Q: How does a small helical binder grip a surface that mixes proline-rich loops and aromatic rings with charged side chains and exposed backbone? That is the problem posed by this site on a DUF6886 family protein from Phenylobacterium.

The target sequence is: MRPRLFHVSEDSTIARFEPRPVPSPDSGIAGLAVWAVAESYLPNYLLPRDCPRVCFRAGPNTSRLDRDRFLGAADRIVAFEAAWLDRVRAVKLALYGMPGDVFEEVLPHAGYWISRRTLEPSGVGIVDDALSTIVMSGTEVRILQDFWTLSDAVAASTMQFSIIRKRGAQSRRG

The starting minibinder is: MKLTDEEKKEKISDLIDEILDIDEEFDFFEIIAMLVEQKNYEKALKIAKQLKKEVKEWKKEKQ

Co-folded model of the target and the binder:
Amino acid sequence: MRPRLFHVSEDSTIARFEPRPVPSPDSGIAGLAVWAVAESYLPNYLLPRDCPRVCFRAGPNTSRLDRDRFLGAADRIVAFEAAWLDRVRAVKLALYGMPGDVFEEVLPHAGYWISRRTLEPSGVGIVDDALSTIVMSGTEVRILQDFWTLSDAVAASTMQFSIIRKRGAQSRRG
Amino acid sequence: MKLTDEEKKEKISDLIDEILDIDEEFDFFEIIAMLVEQKNYEKALKIAKQLKKEVKEWKKEKQ
């Protein structure tokens, strides 16, 4: 069974997705593709584009100690700084449904799918309450006073994580 | 000059942000993230640099 696939953008006017350069672990660049995220990873993207975020979950190599330390009862975490809360509450995101039958999975366990075709989305929805949408997906939201404490700890752990837009975070204490 | 691992990680993060500044719809960073999780910072850095170049060239051709 194919997962539902999505593309998230602050631009609600995209009629066509054109292939663009895609990285490859083997050769540097693997040509041009349109990307989509599988539904289980969608909450990582339900924030303003520039919002610094620490996203993590247990992966195949995650120790029981790290699972207990970082997740507690949660399955997945999306964390961002309190300084971004007003912008997160105000953001409107277009959620494009992607036609799954022209996509192929390229990273098992990462929810990462590509198509080599120029394509039209199968539908579009608007997310105007990002926090509720993230939480209703079964993802715990953490709102941080200090981005760097969690970011550094997760990056040094055995968790499966994505940490992006670090330059938008407040300066390190110290 | 040889970068430390921490300097490589910071450079990779900067490059990803620069790529997004060129192409705001670009979000193919999971392969780079996987290499960073595997502590393969040298390869992740090389791929991020090449990706910025390719995205810049691709964007220029679209205009």

A: It has to cover nonpolar surface while leaving polar groups with partners, whether protein or water. Each step tries one or more mutations on the best design so far. All the structures and binding outcomes here come from prediction, and none from measurement.

Q: Does F28D turn the starting design into a better or a worse binder?

A: A far worse one, by prediction. The binder's F28, in helix 2, nestles among target residues R20 to P23, A33 to W35, and Y112. With aspartate, no reliable binding mode emerges, probably because a short, charged side chain cannot fill that largely nonpolar pocket and is costly to strip of water.

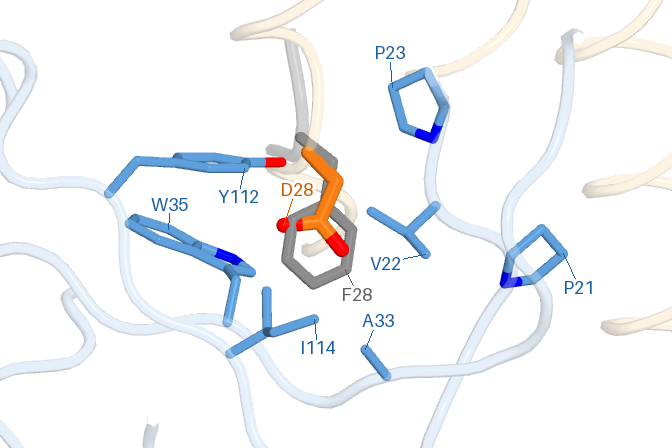
F28D laid onto the earlier pose, with the old side chain gray, the new one orange and target residues, including P23, W35 and Y112, blue. Throughout, dashed lines are the polar contacts of just the one model drawn; some don't hold up in repeat predictions, and the text doesn't count them.

Q: F28D together with L51V: keep or toss?

A: Toss; predicted binding is far worse. Besides losing the ring, the binder shortens L51 in helix 3, which rests on the target's P21, P23 and I29. The complex is again uncertain. F28D does that much alone, so this says little about the valine.

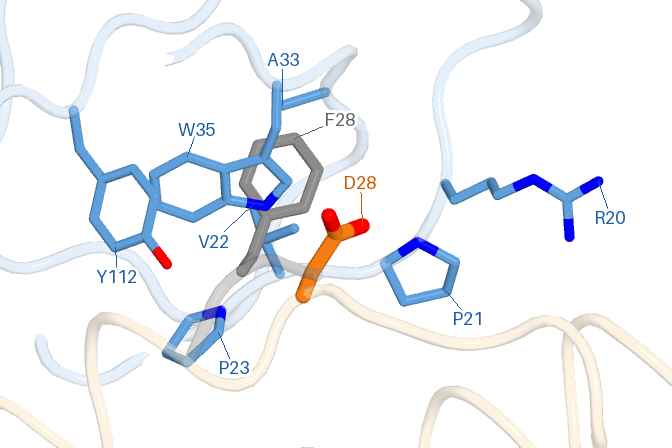
F28D in the double mutant, with target residues including R20, P21, W35 and Y112.

Q: I'm deciding whether to order W58F. Does it bind better or worse than the starting design?

A: Worse; expected binding drops. W58, in binder helix 3, lies against the target's R20, P21 and L32 and hydrogen-bonds to the backbone of its P19. The variant cannot be placed with confidence. Phenylalanine is smaller and lacks the ring NH, and either loss could matter.

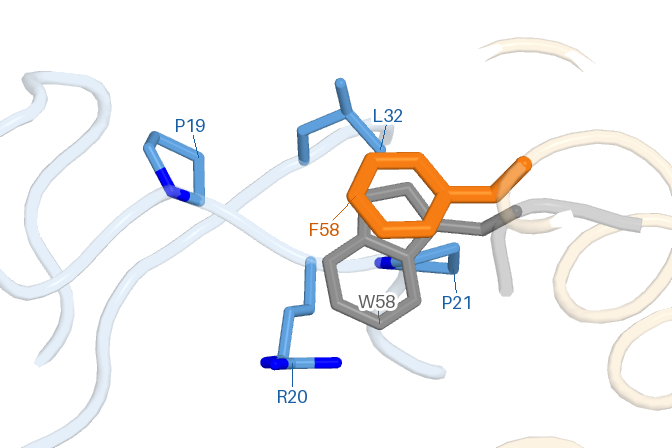
W58F beside target residues P19, R20, P21 and L32.

Q: Would E30Q be preferred for engaging the target?

A: Yes, it is predicted to bind better, and it is carried forward. In binder helix 2, E30 hydrogen-bonds to the target's Y45 and leans on Y112. Glutamine stays against Y112 but bonds instead to the target's S162 and, through backbone, to Y112. The binder's F29 also gains contact with target I164. An amide can both donate and accept hydrogen bonds, and may be easier to bury here than a charge.

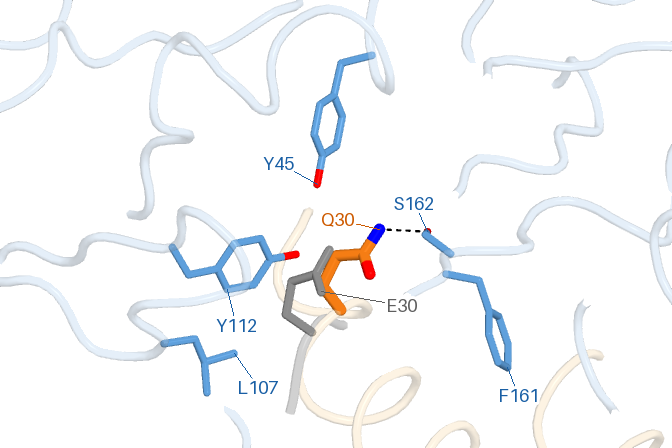
E30Q among target residues including Y45, Y112 and S162.

Q: Explain what I47E does to binding.

A: It impairs modelled binding. The binder's I47, in helix 3, covers P25 and G28 in a target loop, and with glutamate no convincing complex forms. Proline and glycine offer no countercharge, so a nonpolar side chain probably suits them better.

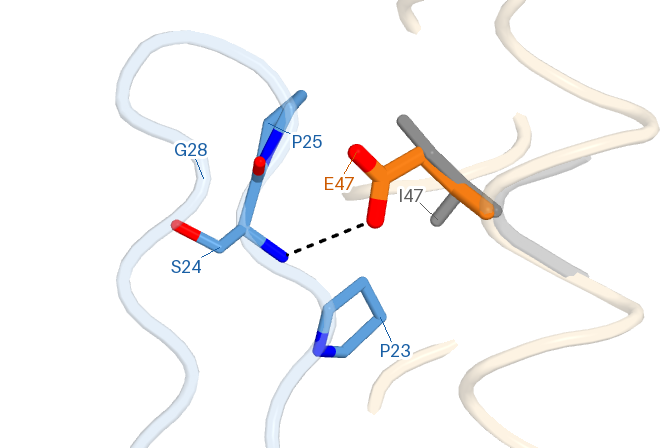
I47E next to target residues P23, S24, P25 and G28.

Q: Does E54I make a better or a worse binder?

A: A worse one, as computed. Both side chains at this helix 3 position touch the target's P21 and I29, so the local contacts don't explain it. Farther off, the binder's E25 loses its hydrogen bond to target H7 and its contact with I14, and binder K43 leaves target P25.

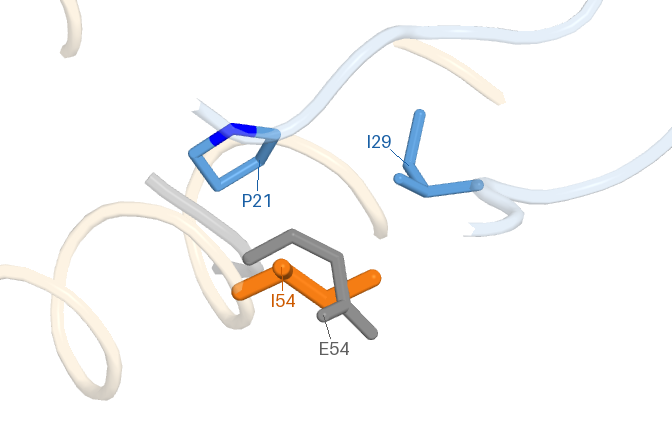
E54I with target residues P21 and I29.

Q: D27G: keep or toss, binding-wise?

A: Keep; predicted binding improves. D27, at the start of binder helix 2, sits against the target's W35. Glycine gives up that packing but retains a backbone hydrogen bond to target Y112. The binder's E25 and F28 gain backbone bonds to W35 and Y112 respectively, while its Q30 trades the one to Y112 for a bond to target Y45. Removing the side chain may let this stretch of main chain settle closer.

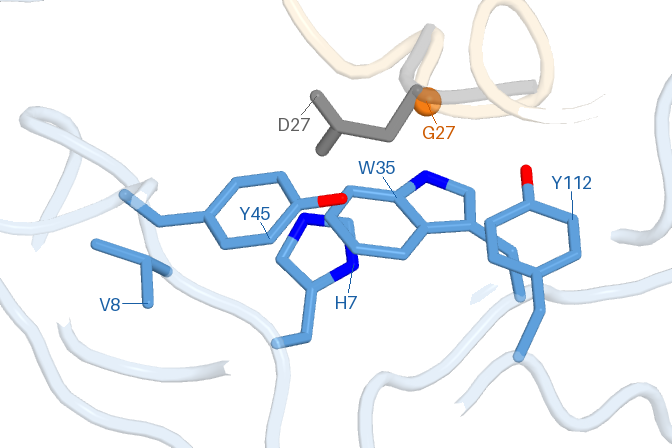
D27G near target residues including W35, Y45 and Y112.

Q: If I order D21P with D23E, should I expect better or worse binding than the best design so far?

A: Far worse, with no dependable predicted complex. The binder's D21, in helix 1, forms a salt bridge with target R167, and its D23, in the following loop, forms one with target R20. Proline removes a charge and can distort a helix, while glutamate moves a charge outward. Either mutation could be responsible.

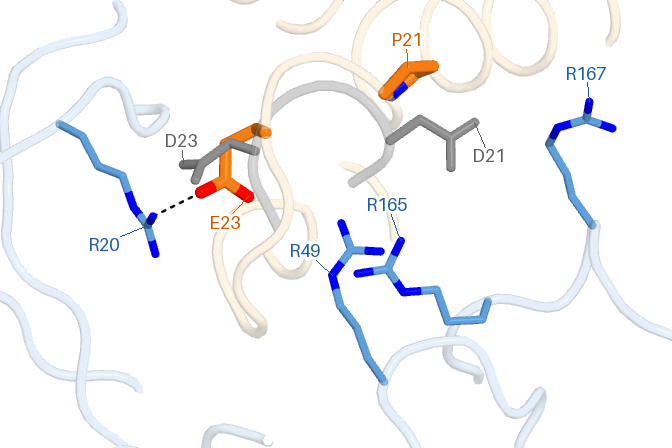
D21P and D23E with target residues R20, R49, R165 and R167.

Q: Would F26Q be preferred over the best design so far?

A: Yes, it binds better in the prediction and is retained. The binder's F26, in the loop before helix 2, only grazes the target's R20, P21, P23 and W35, and glutamine is similarly detached. A few contacts elsewhere disappear, so the interface offers no clear explanation. A polar residue may simply suit a spot where a ring finds little to cover.

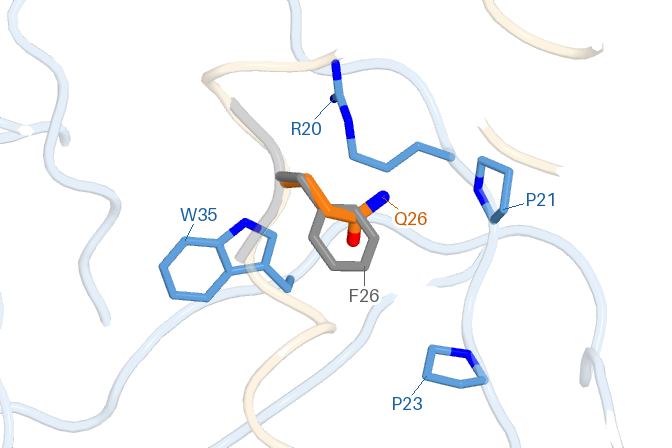
F26Q near target residues R20, P21, P23 and W35.

Q: What does Q50F do to binding?

A: It weakens predicted binding. Q50, in binder helix 3, rests on the target's I29, whereas phenylalanine merely brushes G28 and I29. Binder I47 also loses target P25, and binder G27 loses its backbone bond to target Y112. The ring apparently finds no snug place on this loop.

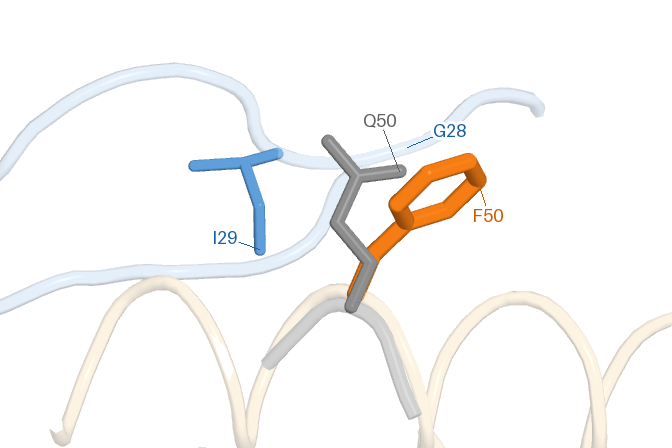
Q50F beside target residues G28 and I29.

Q: How would you assess E37Y, as a better or a worse binder?

A: A better one by prediction, so it becomes the best design so far. E37, in binder helix 2, lies against the target's Q160 and F161 and hydrogen-bonds to the F161 backbone. Tyrosine keeps the packing without that bond. Nearby, binder V36 now reaches F161, and binder K39 bonds to the backbone of target S157. An aromatic ring is plausibly a better neighbour for F161 than a carboxylate.

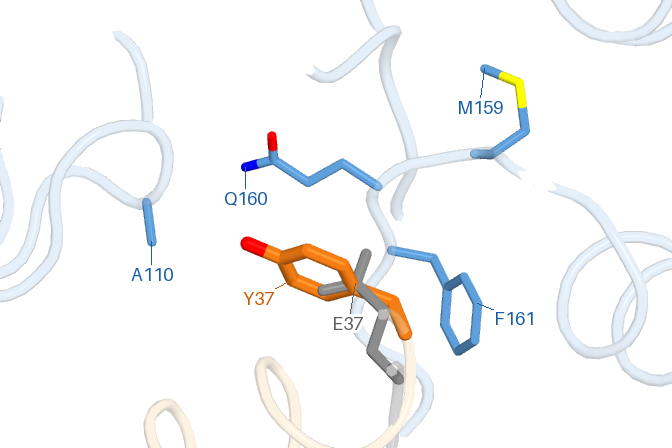
E37Y with target residues A110, M159, Q160 and F161.

Q: G27E plus W58Y: keep or toss?

A: Toss; computed binding worsens greatly. Where the binder's G27 hardly meets target W35, glutamate presses against both W35 and Y45. Tyrosine at binder position 58 holds the target's R20 and P21 but loses L32. Binder K59 comes near the like-charged R20, and binder K39 loses its bonds to the target backbone. Crowding at 27 and a smaller ring at 58 could both contribute, but their effects cannot be separated.

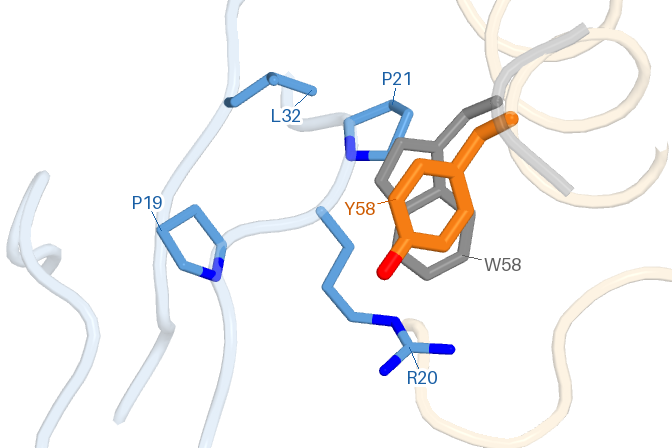
W58Y beside target residues P19, R20, P21 and L32.

Q: I'm weighing an order for K39I. Is it better or worse?

A: Worse; predicted binding drops sharply. From the loop after helix 2, the binder's K39 hydrogen-bonds to the backbone of target A155 and S157. Isoleucine's side chain has no donor to offer those carbonyls, which may be why the variant finds no well-defined position on the target.

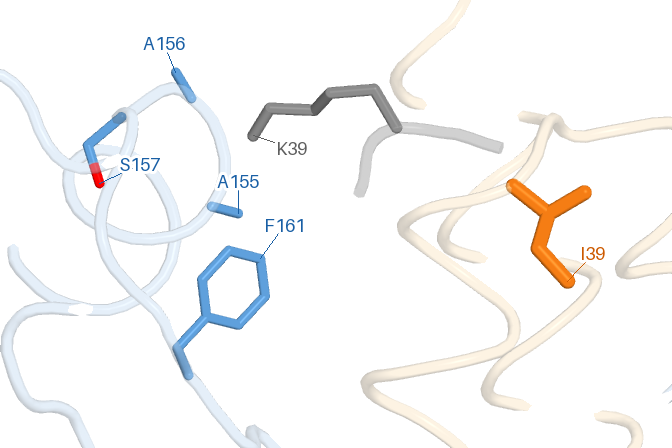
K39I laid onto the earlier pose, with target residues A155, A156, S157 and F161.

Q: Would L51V on its own be preferred?

A: No, the best design so far is expected to bind better. The binder's L51 spans target P21 and P23, while valine reaches only P23. The binder shifts, its F28 loses P21, and its D17 exchanges a salt bridge with target R165 for bonds to the target backbone. Leucine's extra length seems to help seat helix 3 across the prolines.

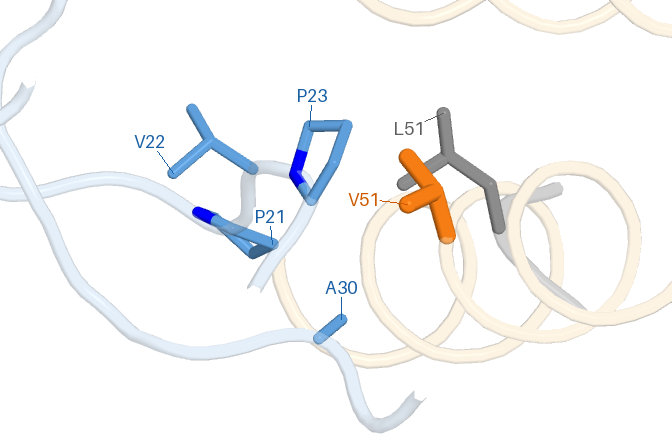
L51V with target residues P21, V22, P23 and A30.

Q: Explain what F29Y and A33T do together.

A: They enhance predicted binding, and both are carried forward. In binder helix 2, tyrosine at 29 lies on target I164 just as phenylalanine does. A33 only skims the target's F161 and S162, while the larger threonine settles against S162. Binder E24 gains a salt bridge with target R49, and binder F28 gains target V34 but loses P21. Threonine may fill a small gap, though neither mutation is tested alone, so the credit belongs to the pair.

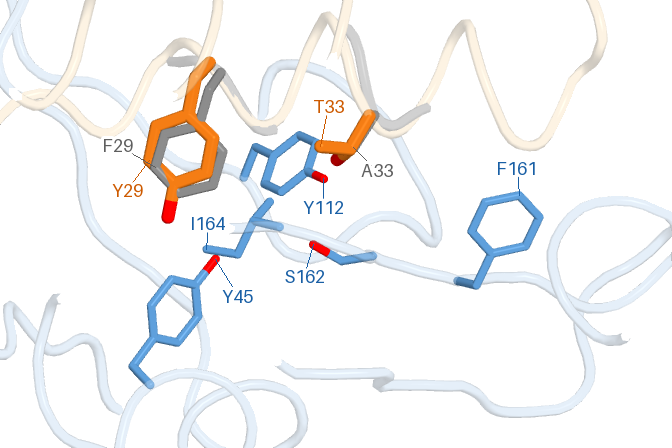
F29Y and A33T among target residues including F161, S162 and I164.

Q: Does Q50K give a better or a worse binder?

A: Neither; it stays comparable in the prediction and is not adopted. By now the binder's Q50 only skirts target S24 and P25, and lysine is just as loosely placed by G28 and I29. This edge position seems to accept flexible polar side chains more readily than phenylalanine.

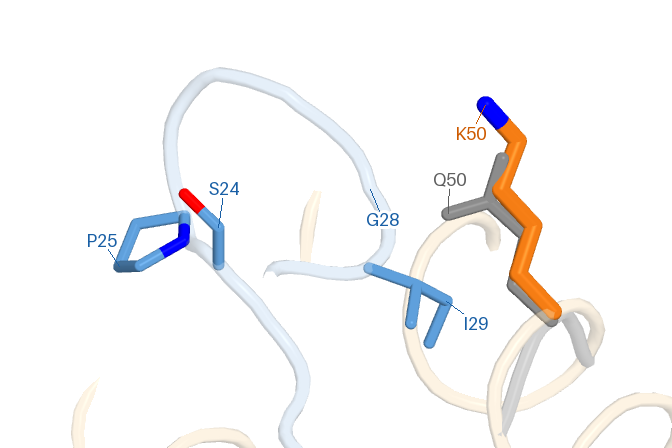
Q50K near target residues S24, P25, G28 and I29.

Q: G27V: keep or toss?

A: Toss; modelled binding is far worse. The binder's G27 scarcely touches target W35, while valine lodges against Y112. Binder D17 loses its salt bridge with target R165, and binder E25 leaves target I14. Since glycine also outperforms aspartate here, the likely reading is that a side chain interferes with close approach.

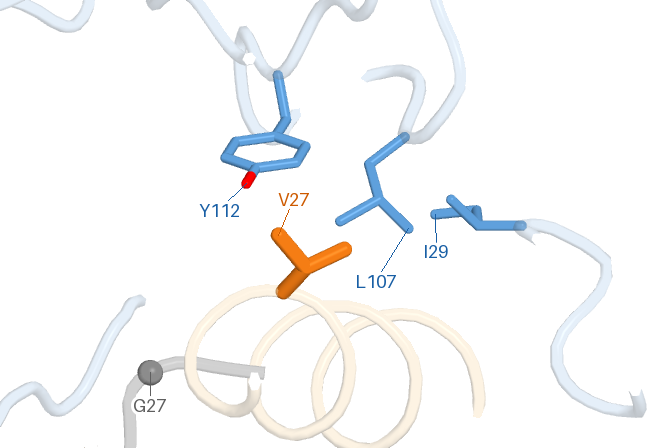
G27V, with the old binder laid onto the new pose, beside target residues I29, L107 and Y112.

Q: Which design comes out best overall?

A: The one carrying F26Q, D27G, F29Y, E30Q, A33T and E37Y. It is predicted to bind far better than the starting design, with a confidently modelled interface.

Its sequence is: MKLTDEEKKEKISDLIDEILDIDEEQGFYQIITMLVYQKNYEKALKIAKQLKKEVKEWKKEKQ

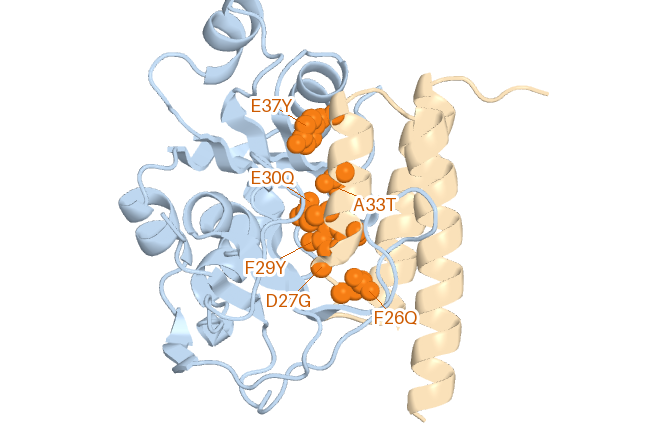
The whole final complex, with the target pale blue, the binder pale orange and the side chains that differ from the start as orange spheres.

Q: What does this target want from a binder?

A: In helix 2, the predictions favor phenylalanine at 28 for the pocket around target P23 and W35, with glycine beside it at 27. They prefer a neutral amide at 30, facing target Y45, Y112 and S162, and tyrosine at 37 against target F161. The binder's Y29 and T33 help as a pair, and glutamine is preferred at loop position 26.

In helix 3, they favor I47, L51 and W58, whose nonpolar bulk covers the target's proline-rich loop, along with glutamate over isoleucine at 54. Around that core, binder K39 donates hydrogen bonds to the target backbone, and the binder's acidic D17, D21, D23 and E24 meet target arginines, although those acids are not tested singly.

The predictions argue against a negative charge at 28 or 47, added bulk at 27, smaller side chains at 51 or 58, and the D21P and D23E pair. They also discourage adding hydrophobic residues indiscriminately: at 39, 50 and 54, the polar side chain fares better than the nonpolar replacement tried.